# Designing a nanobody against a Hymenobacter histidine kinase

This site on a histidine kinase from an unclassified Hymenobacter poses a problem of mixed chemistry. Its helices display phenylalanine and valines beside glutamines, lysine and arginines, so a binder must cover greasy surface while accommodating polar and charged neighbours.

Target, possibly one domain of the kinase: MLNPFEFQQARVKQVVFKSRLRSVLYGVRDAEPDLCALPANPLHQWVEQHLRPSYPAAAELPQLDAVLRRQLARGQALLDQYRRGRIEEARAGLTALDADAAEIDGLLQSLEQQGAAA

Starting nanobody: EVQLLESGGGLVQPGGSLRLSCAASGRISDDYAMGWFRQAPGKGREFVATIIWSVDVTYYGDSVKGRFTISRDNSKNTAYLQMNSLRAEDTAVYYCAALVVLKDVGPDGSGAQYWGQGTQVTVSS

Predicted complex (target, then binder):
């Protein structure tokens, strides 16, 4: 079972993703080619390396898989809009990621609580 | 290379307050978090608090949540740990650490990039 500190590090990976995507859409940093690619996503990597091995039967895993893919697809669409010159439309689209982030946080919290309730 | 210098430790009565500072000697990039870990006599080192340097996002260990507050001052390359409502069990050496935000670090801080020398906090009547 993973401890609360490991779950906090997972939440950090999610926060950093949103921050980096925002920074790209505001011209503060360049987009890495794979910023929204699932295999390169640090939270996805953490799920595969640590979470899935520790919680292989958890009902939250398929839901987490789905929301991560949806978030990254949404993020890629914003990058594509930005690159096509639709800057303000891309920036306005960042708010749609708030629902994805909240869902991810809720799933992580549910898994964390399962470890605490032995 | 970054050097971390802790200050602000000391002796305080239960219920008292202290503020720890951690000044970085070099530039802290947006890829870092700053954190505090502590080690009580005869115990392993444990996580206290962290702040993601690029954003105002903080995390706390369960034993200090609600009593301790981590903050930063980017102009001074300094992180602060405000410790209120101190208890005897908060007695420990407090270490500042710089953590690469996307690199996994153990709950004892194993894997942190840079460490301070530690500052003693003693809570005693």
């Amino acid at each position: 079972m993973l401890n609360p500190f490991e779950f906090q590090q997972a939440r950090v990976k999610q926060v950093v993703f949103k921050s980096r995507l925002r920074s790209v859409l505001y011209g503060v940093r360049d987009a890495e080619p794979d910023l929204c690619a699932l295999p390169a996503n640090p939270l996805h990597q953490w799920v595969e390396q640590h979470l899935r091995p520790s919680y292989p039967a958890a009902a939250e895993l398929p839901q987490l898989d789905a929301v991560l893919r949806r978030q990254l697809a949404r993020g890629q669409a914003l990058l594509d809009q930005y690159r096509r010159g639709r800057i303000e439309e891309a920036r306005a689209g960042l708010t749609a990621l708030d629902a994805d982030a909240a869902e991810i946080d809720g799933l992580l919290q549910s898994l964390e609580q399962q470890g605490a309730a032995a | 290379e970054v050097q971390l210098l802790e200050s602000g430790g000391g002796l305080v009565q239960p219920g008292g307050s202290l503020r720890l500072s951690c000044a970085a000697s070099g530039r802290i990039s947006d890829d870092y978090a700053m954190g505090w870990f502590r080690q009580a006599p005869g115990k392993g080192r444990e996580f206290v608090a962290t702040i993601i340097w690029s954003v105002d996002v903080t995390y706390y260990g369960d034993s200090v949540k609600g009593r301790f507050t981590i903050s930063r001052d980017n102009s001074k390359n300094t992180a602060y740990l405000q410790m209120n409502s101190l208890r005897a069990e908060d007695t420990a050496v407090y270490y500042c650490a710089a953590l690469v935000v996307l690199k996994d670090v153990g709950p004892d801080g194993s894997g942190a990039q840079y460490w301070g020398q530690g500052t003693q906090v003693t809570v005693s009547s």

All structures and outcomes here are computed by a model, with no assay behind them. Numbering is sequential along each chain, not by an antibody scheme, and residues belong to the nanobody unless marked as the target's. Each mutant is made from and compared with the reference, the best design so far, initially the starting nanobody.

1. What does Val55→Asn/Val101→Met/Pro107→Tyr do? Val55 grazes target Val15 and Ser19, Val101 meets target Val16, and Pro107 rests on target Phe5. Prediction: The mutant is expected to be a much weaker binder. It has no reliable modelled placement, and no single replacement can be blamed.

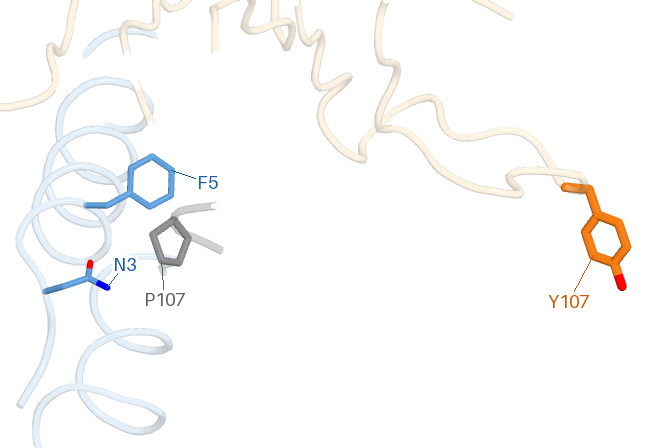
Pro107→Tyr near target Asn3 and Phe5, with the mutant laid onto the reference pose, the old side chain gray, the new one orange and target residues blue. In every panel, a dashed line is a polar contact in that particular model; some don't hold up in repeat predictions, and the text doesn't count them.

2. What follows from Tyr59→Glu, where the ring lies against target Gln8 and Val12? Prediction: This is predicted to impair binding greatly. The pose becomes uncertain, plausibly because a charged carboxylate is a poor substitute for a ring covering valine.

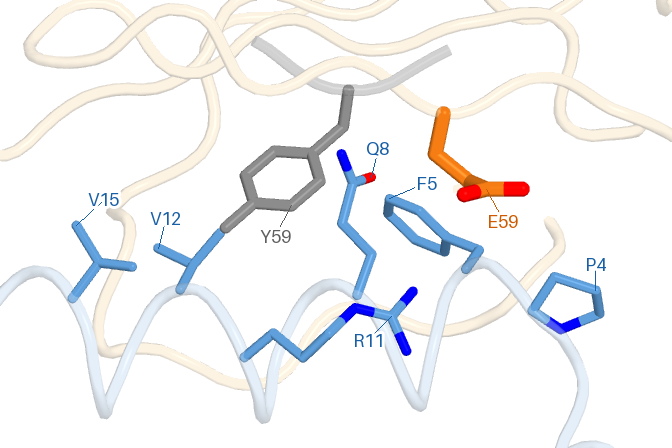
Tyr59→Glu with target Phe5, Gln8, Arg11 and Val12.

3. How does Tyr59→Val/Val101→Phe/Gly106→Arg fare? Tyr59 covers target Gln8 and Val12, Val101 meets target Val16, and Gly106 skims target Phe5. Prediction: A much weaker binder is expected. No dependable pose emerges; losing the tyrosine ring may contribute, but its effect is not isolated.

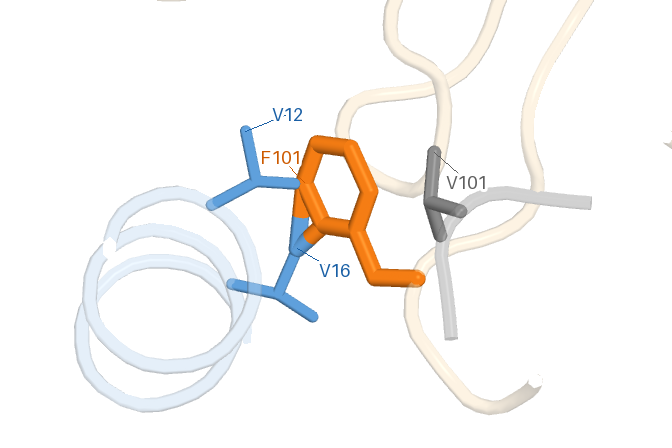
Val101→Phe with target Val12 and Val16.

4. What about Val101→Ala/Val105→Phe/Gly106→Leu? Val101 contacts target Val16. Val105 makes a backbone hydrogen bond to target Gln9 and leans on target Phe5, which Gly106 brushes. Prediction: The combination is predicted to impair binding. Its placement is too uncertain to show why.

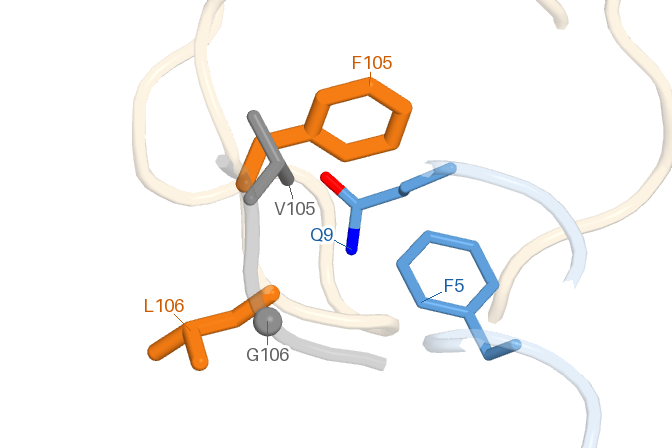
Val105→Phe/Gly106→Leu with target Phe5 and Gln9.

5. What does Gly106→Phe do alone, where glycine only just reaches target Phe5? Prediction: This mutant is expected to be a weaker binder. The ring, too, only grazes target Phe5. Val101 gains target Val12, and Leu102 trades target Lys13 for Arg20, suggesting that the loop shifts without the ring finding useful packing.

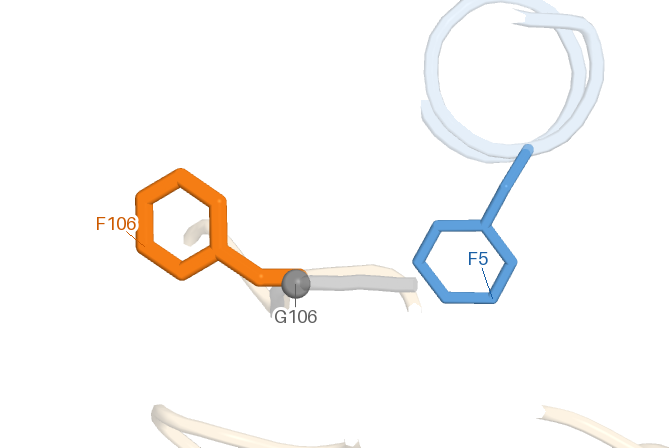
Gly106→Phe with target Phe5.

6. What happens with Asp104→Gln, given aspartate's salt bridge to target Lys13 and hydrogen bond to target His50? Prediction: Binding is expected to stay about the same, and the reference is kept. Gln104 hydrogen-bonds to target Glu6 and Trp46 and lies against target Glu6 and His50. Elsewhere, packing shifts from target Val12, Lys13 and Val16 toward target Asn3 and Phe5, so gains may offset losses.

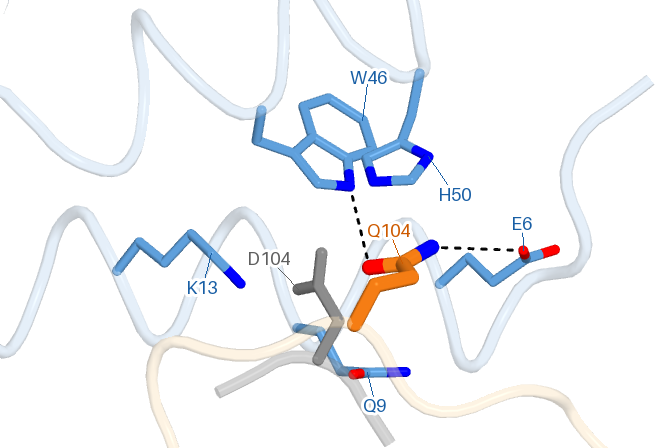
Asp104→Gln with target Glu6, Lys13, Trp46 and His50.

7. How does Ile52→Val/Leu102→Asp/Gly106→Lys fare? Ile52 sits on target Val12, Leu102 contacts target Lys13, Val16 and Pro42, and Gly106 skims target Phe5. Prediction: The mutant is expected to be a stronger binder and becomes the reference. Val52 and Lys106 keep their predecessors' contacts. Asp102 stays against target Pro42, adding a salt bridge to target Arg20 and a backbone hydrogen bond to target Lys13. Ser54 gains a hydrogen bond to target Ser19, while Val101 gains packing with target Val12 and a backbone bond to target Lys13. An acid plausibly suits these basic surroundings, although this mutant cannot apportion credit.

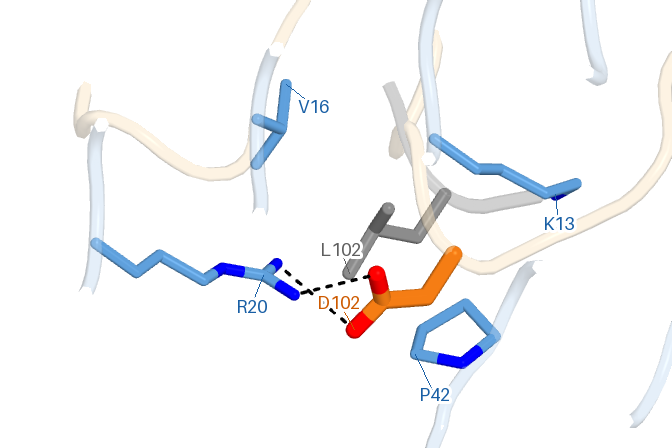
Leu102→Asp with target Lys13, Val16, Arg20 and Pro42.

8. What does Asp102→Gly do to a position engaging target Lys13, Arg20 and Pro42? Prediction: It is predicted to impair binding. Glycine scarcely reaches target Lys13 and Pro42 and cannot form a salt bridge. The bridges from Asp31 to target Arg29 and from Asp104 to target Lys13 also disappear, as does Val105's bond to target Gln9. Asp102 may therefore steady a wider polar network.

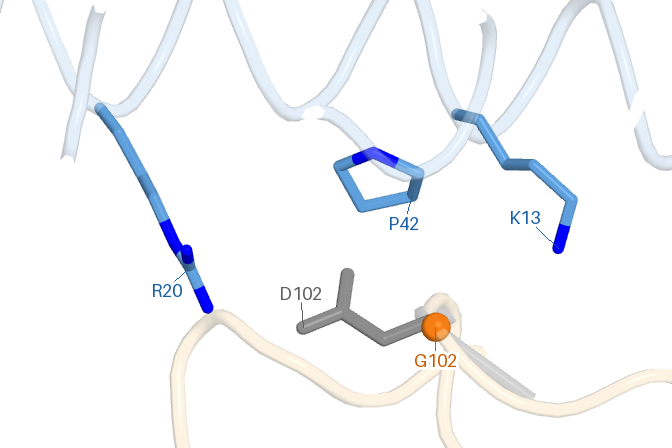
Asp102→Gly with target Lys13, Arg20 and Pro42.

9. What if Asp102→Leu restores the original residue at that contact with target Lys13, Arg20 and Pro42? Prediction: A much weaker binder is expected. Leucine retains only target Pro42, while Asp31 loses target Arg29 and Ser54 loses target Ser19. Because Val52 and Lys106 remain, this reversal points to Asp102 as a major contributor to mutant 7.

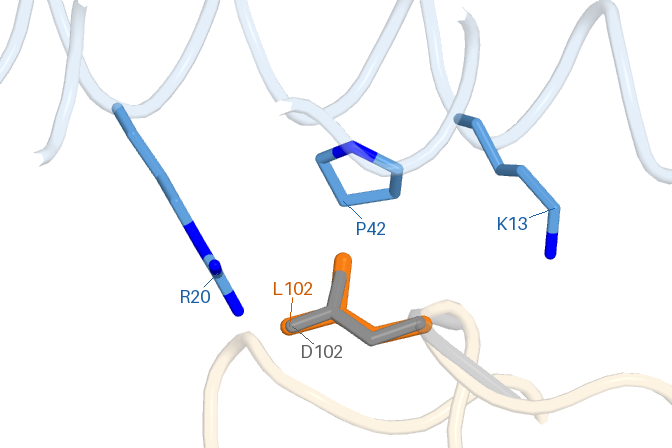
Asp102→Leu with target Lys13, Arg20 and Pro42.

10. What comes of Val52→Phe/Tyr59→Leu/Val101→Ala? All three old residues touch target Val12; Tyr59 also meets target Gln8, and Val101 target Lys13 and Val16. Prediction: Together they are predicted to impair binding. Phe52 keeps target Val12, but Ala101 hardly reaches it and Leu59 lies on target Phe5 and Gln8. Thinner coverage of the target's valines is a likely cause.

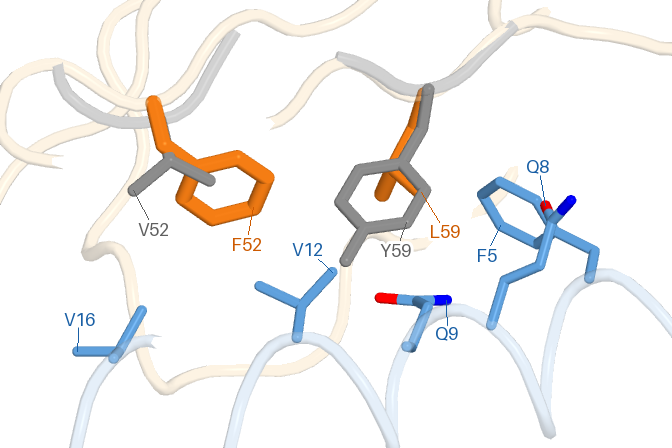
Tyr59→Leu/Val52→Phe near target Phe5, Gln8 and Val12, with the reference laid onto the mutant's pose.

11. How does Val55→Phe affect a position resting on target Val15? Prediction: The mutant is expected to be a much weaker binder. The ring touches target Val15 and Ser19, but Ser54 loses its hydrogen bond to that serine and Phe47 loses target Gln8. The added bulk may push other contacts out of position.

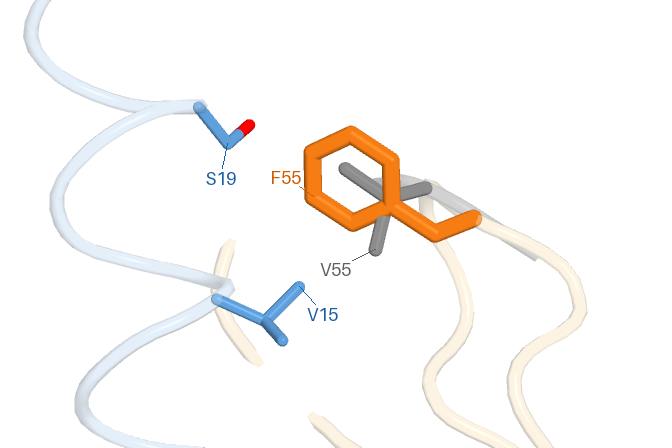
Val55→Phe with target Val15 and Ser19.

12. What does Asp102→Met do where aspartate bonds to target Lys13 and Arg20 and touches target Pro42? Prediction: It is predicted to impair binding severely. Methionine keeps only target Pro42; Asp31 loses target Arg29, and Phe47 loses target Gln8. Like leucine, it fares worse than glycine, suggesting that greasy bulk near these charges adds a cost beyond the missing salt bridge.

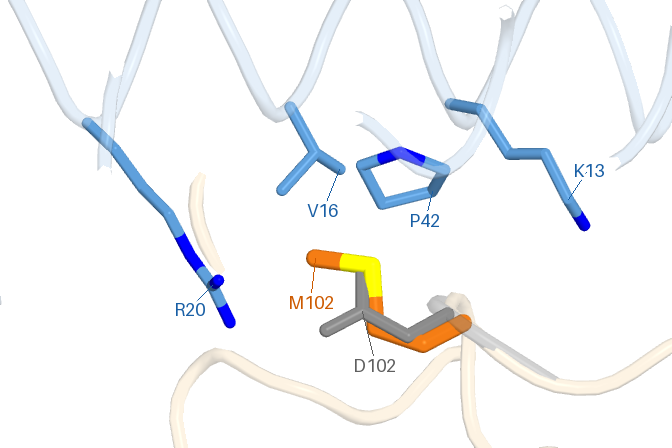
Asp102→Met with target Lys13, Val16, Arg20 and Pro42.

13. What does Pro107→Tyr do alone, where proline rests on target Phe5? Prediction: It is predicted to improve binding, and Tyr107 joins the reference. The partner is still target Phe5, so the gain may reflect a better fit between aromatic rings or a freer backbone. Mutant 1 contained this same replacement, showing how a combination can mislead about its parts.

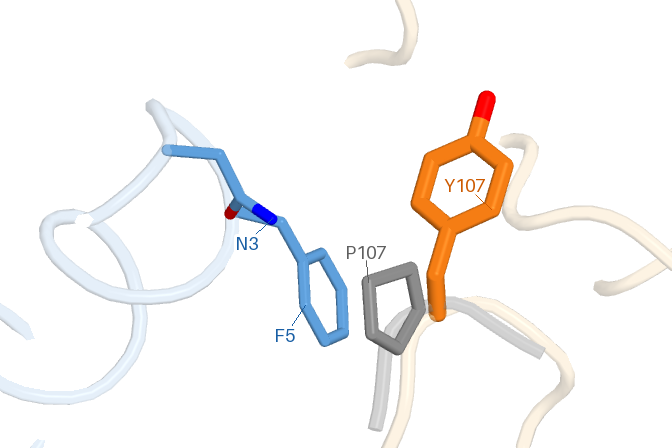
Pro107→Tyr with target Asn3 and Phe5.

14. What follows from Val52→Gly, at a contact with target Val12? Prediction: A much weaker binder is expected. Glycine makes no lasting contact, Phe47 loses target Gln8, and Tyr59 moves from target Arg11 and Val12 to target Phe5. A side chain here probably both covers the target's valine and supports neighbouring contacts.

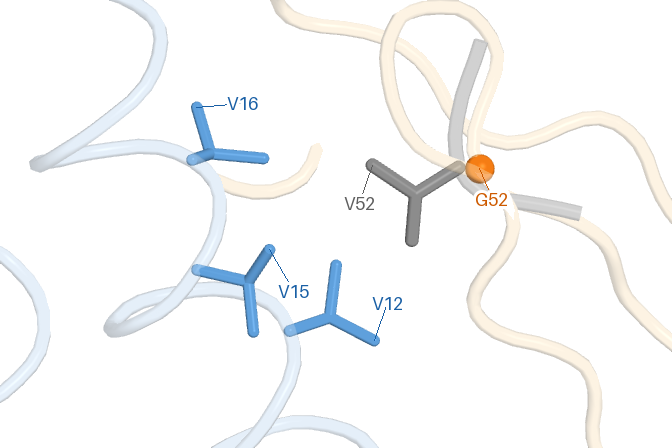
Val52→Gly with target Val12, Val15 and Val16.

15. How does Val55→Ile/Asp102→Leu/Tyr107→Pro fare? Val55 meets target Val15, Asp102 target Arg20 and Pro42, and Tyr107 target Phe5. Prediction: The set is predicted to impair binding greatly. Ile55 keeps its partner and Pro107 touches target Asn3 and Phe5, but Leu102 holds only target Pro42. The lost salt bridge echoes mutant 9, though the other replacements may contribute.

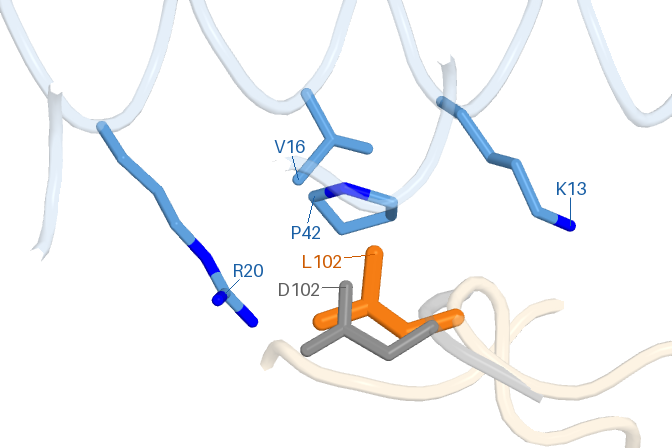
Asp102→Leu with target Lys13, Val16, Arg20 and Pro42.

16. What does Val100→Asn do, where valine makes no consistent target contact? Prediction: This mutant is expected to be a stronger binder and becomes the reference. Asn100 has no consistent contact either. Tyr59 trades target Arg11 for Phe5, Phe47 loses target Gln8, and Ser54 loses target Ser19. These contacts do not explain the gain; an effect on loop shape is possible.

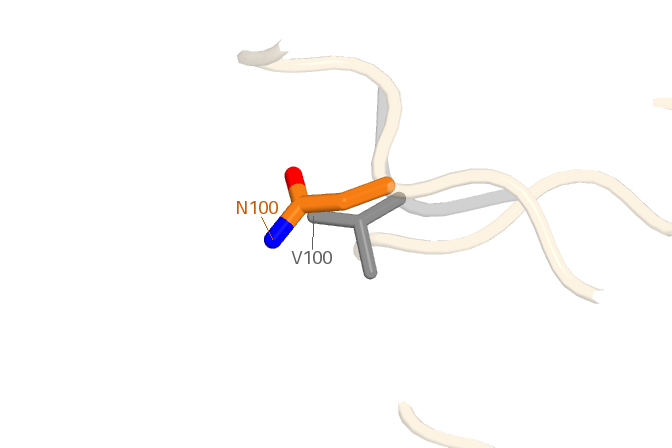
Val100→Asn, with no target residue close enough to draw.

17. What happens when Tyr107→Pro changes the residue lying against target Phe5? Prediction: A weaker binder is expected. Proline still touches target Phe5 and Val105 joins it, while Tyr59 moves from there to target Val12. As in mutant 13, tyrosine seems to suit this position better than proline.

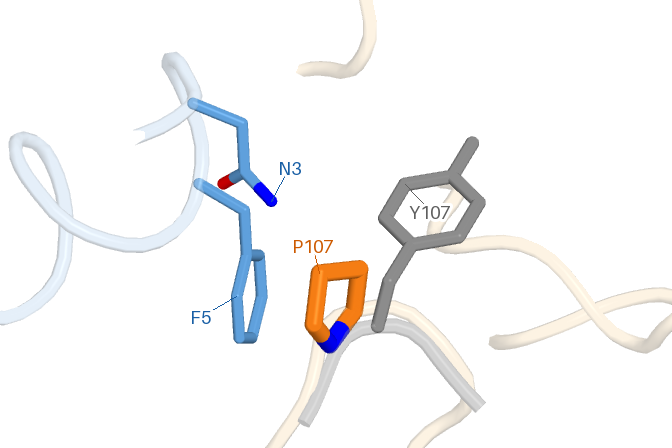
Tyr107→Pro with target Asn3 and Phe5.

18. What comes of Asp102→Gln/Asp104→Leu/Val105→His? Asp102 engages target Arg20 and Pro42, Asp104 bonds to target Lys13 and His50, and Val105 makes a backbone bond to target Gln9. Prediction: These replacements are predicted to impair binding greatly. No trustworthy pose remains. Removing both acids is a plausible cause, but cannot be separated from the effect of His105.

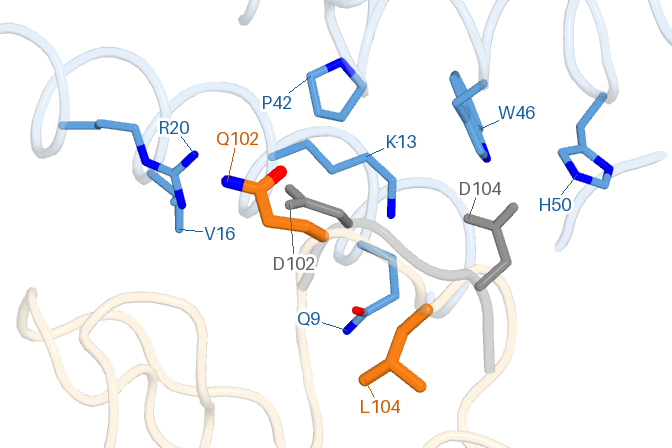
Asp104→Leu/Asp102→Gln with target Lys13, Arg20, Pro42 and His50.

The best design is mutant 16, carrying Ile52→Val/Val100→Asn/Leu102→Asp/Gly106→Lys/Pro107→Tyr. It is expected to be a much stronger binder than the starting nanobody, and its interface is modelled with confidence.

Final nanobody: EVQLLESGGGLVQPGGSLRLSCAASGRISDDYAMGWFRQAPGKGREFVATIVWSVDVTYYGDSVKGRFTISRDNSKNTAYLQMNSLRAEDTAVYYCAALNVDKDVKYDGSGAQYWGQGTQVTVSS

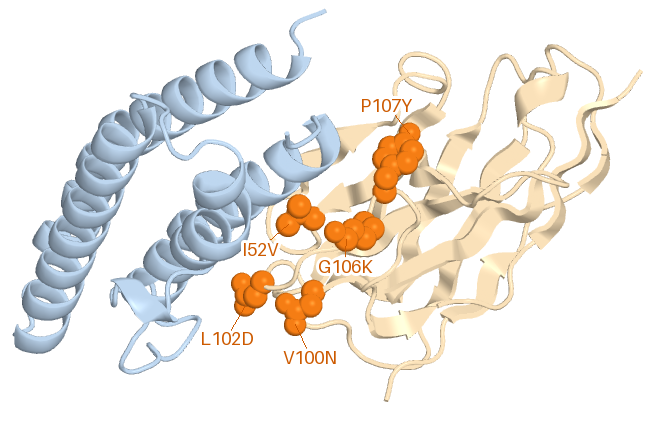
The whole final complex, with the target pale blue, the nanobody pale orange and side chains that differ from the start as orange spheres.

The predictions favor acids facing the target's basic residues. The clearest case is Asp102 against target Arg20. Asp31 pairs with target Arg20 and Arg29, and Asp104 with target Lys13, although glutamine at 104 does about as well in the starting nanobody. Backbone hydrogen bonds link Val101 and Lys103 to target Lys13, and Val105 to target Gln9.

Over target Val12, Val15 and Val16, the predictions favor compact hydrophobic side chains: valines at 52, 55 and 101. Around target Phe5 they favor the aromatic rings of Phe47, Tyr59 and Tyr107, though Phe47 is never varied. Asparagine is preferred to valine at 100 for unclear reasons, and the contribution of Lys106 is unresolved. The choices to avoid, because each alone is predicted to impair binding, are leucine, methionine or glycine at 102, glycine at 52, glutamate at 59, phenylalanine at 55 or 106, and proline at 107.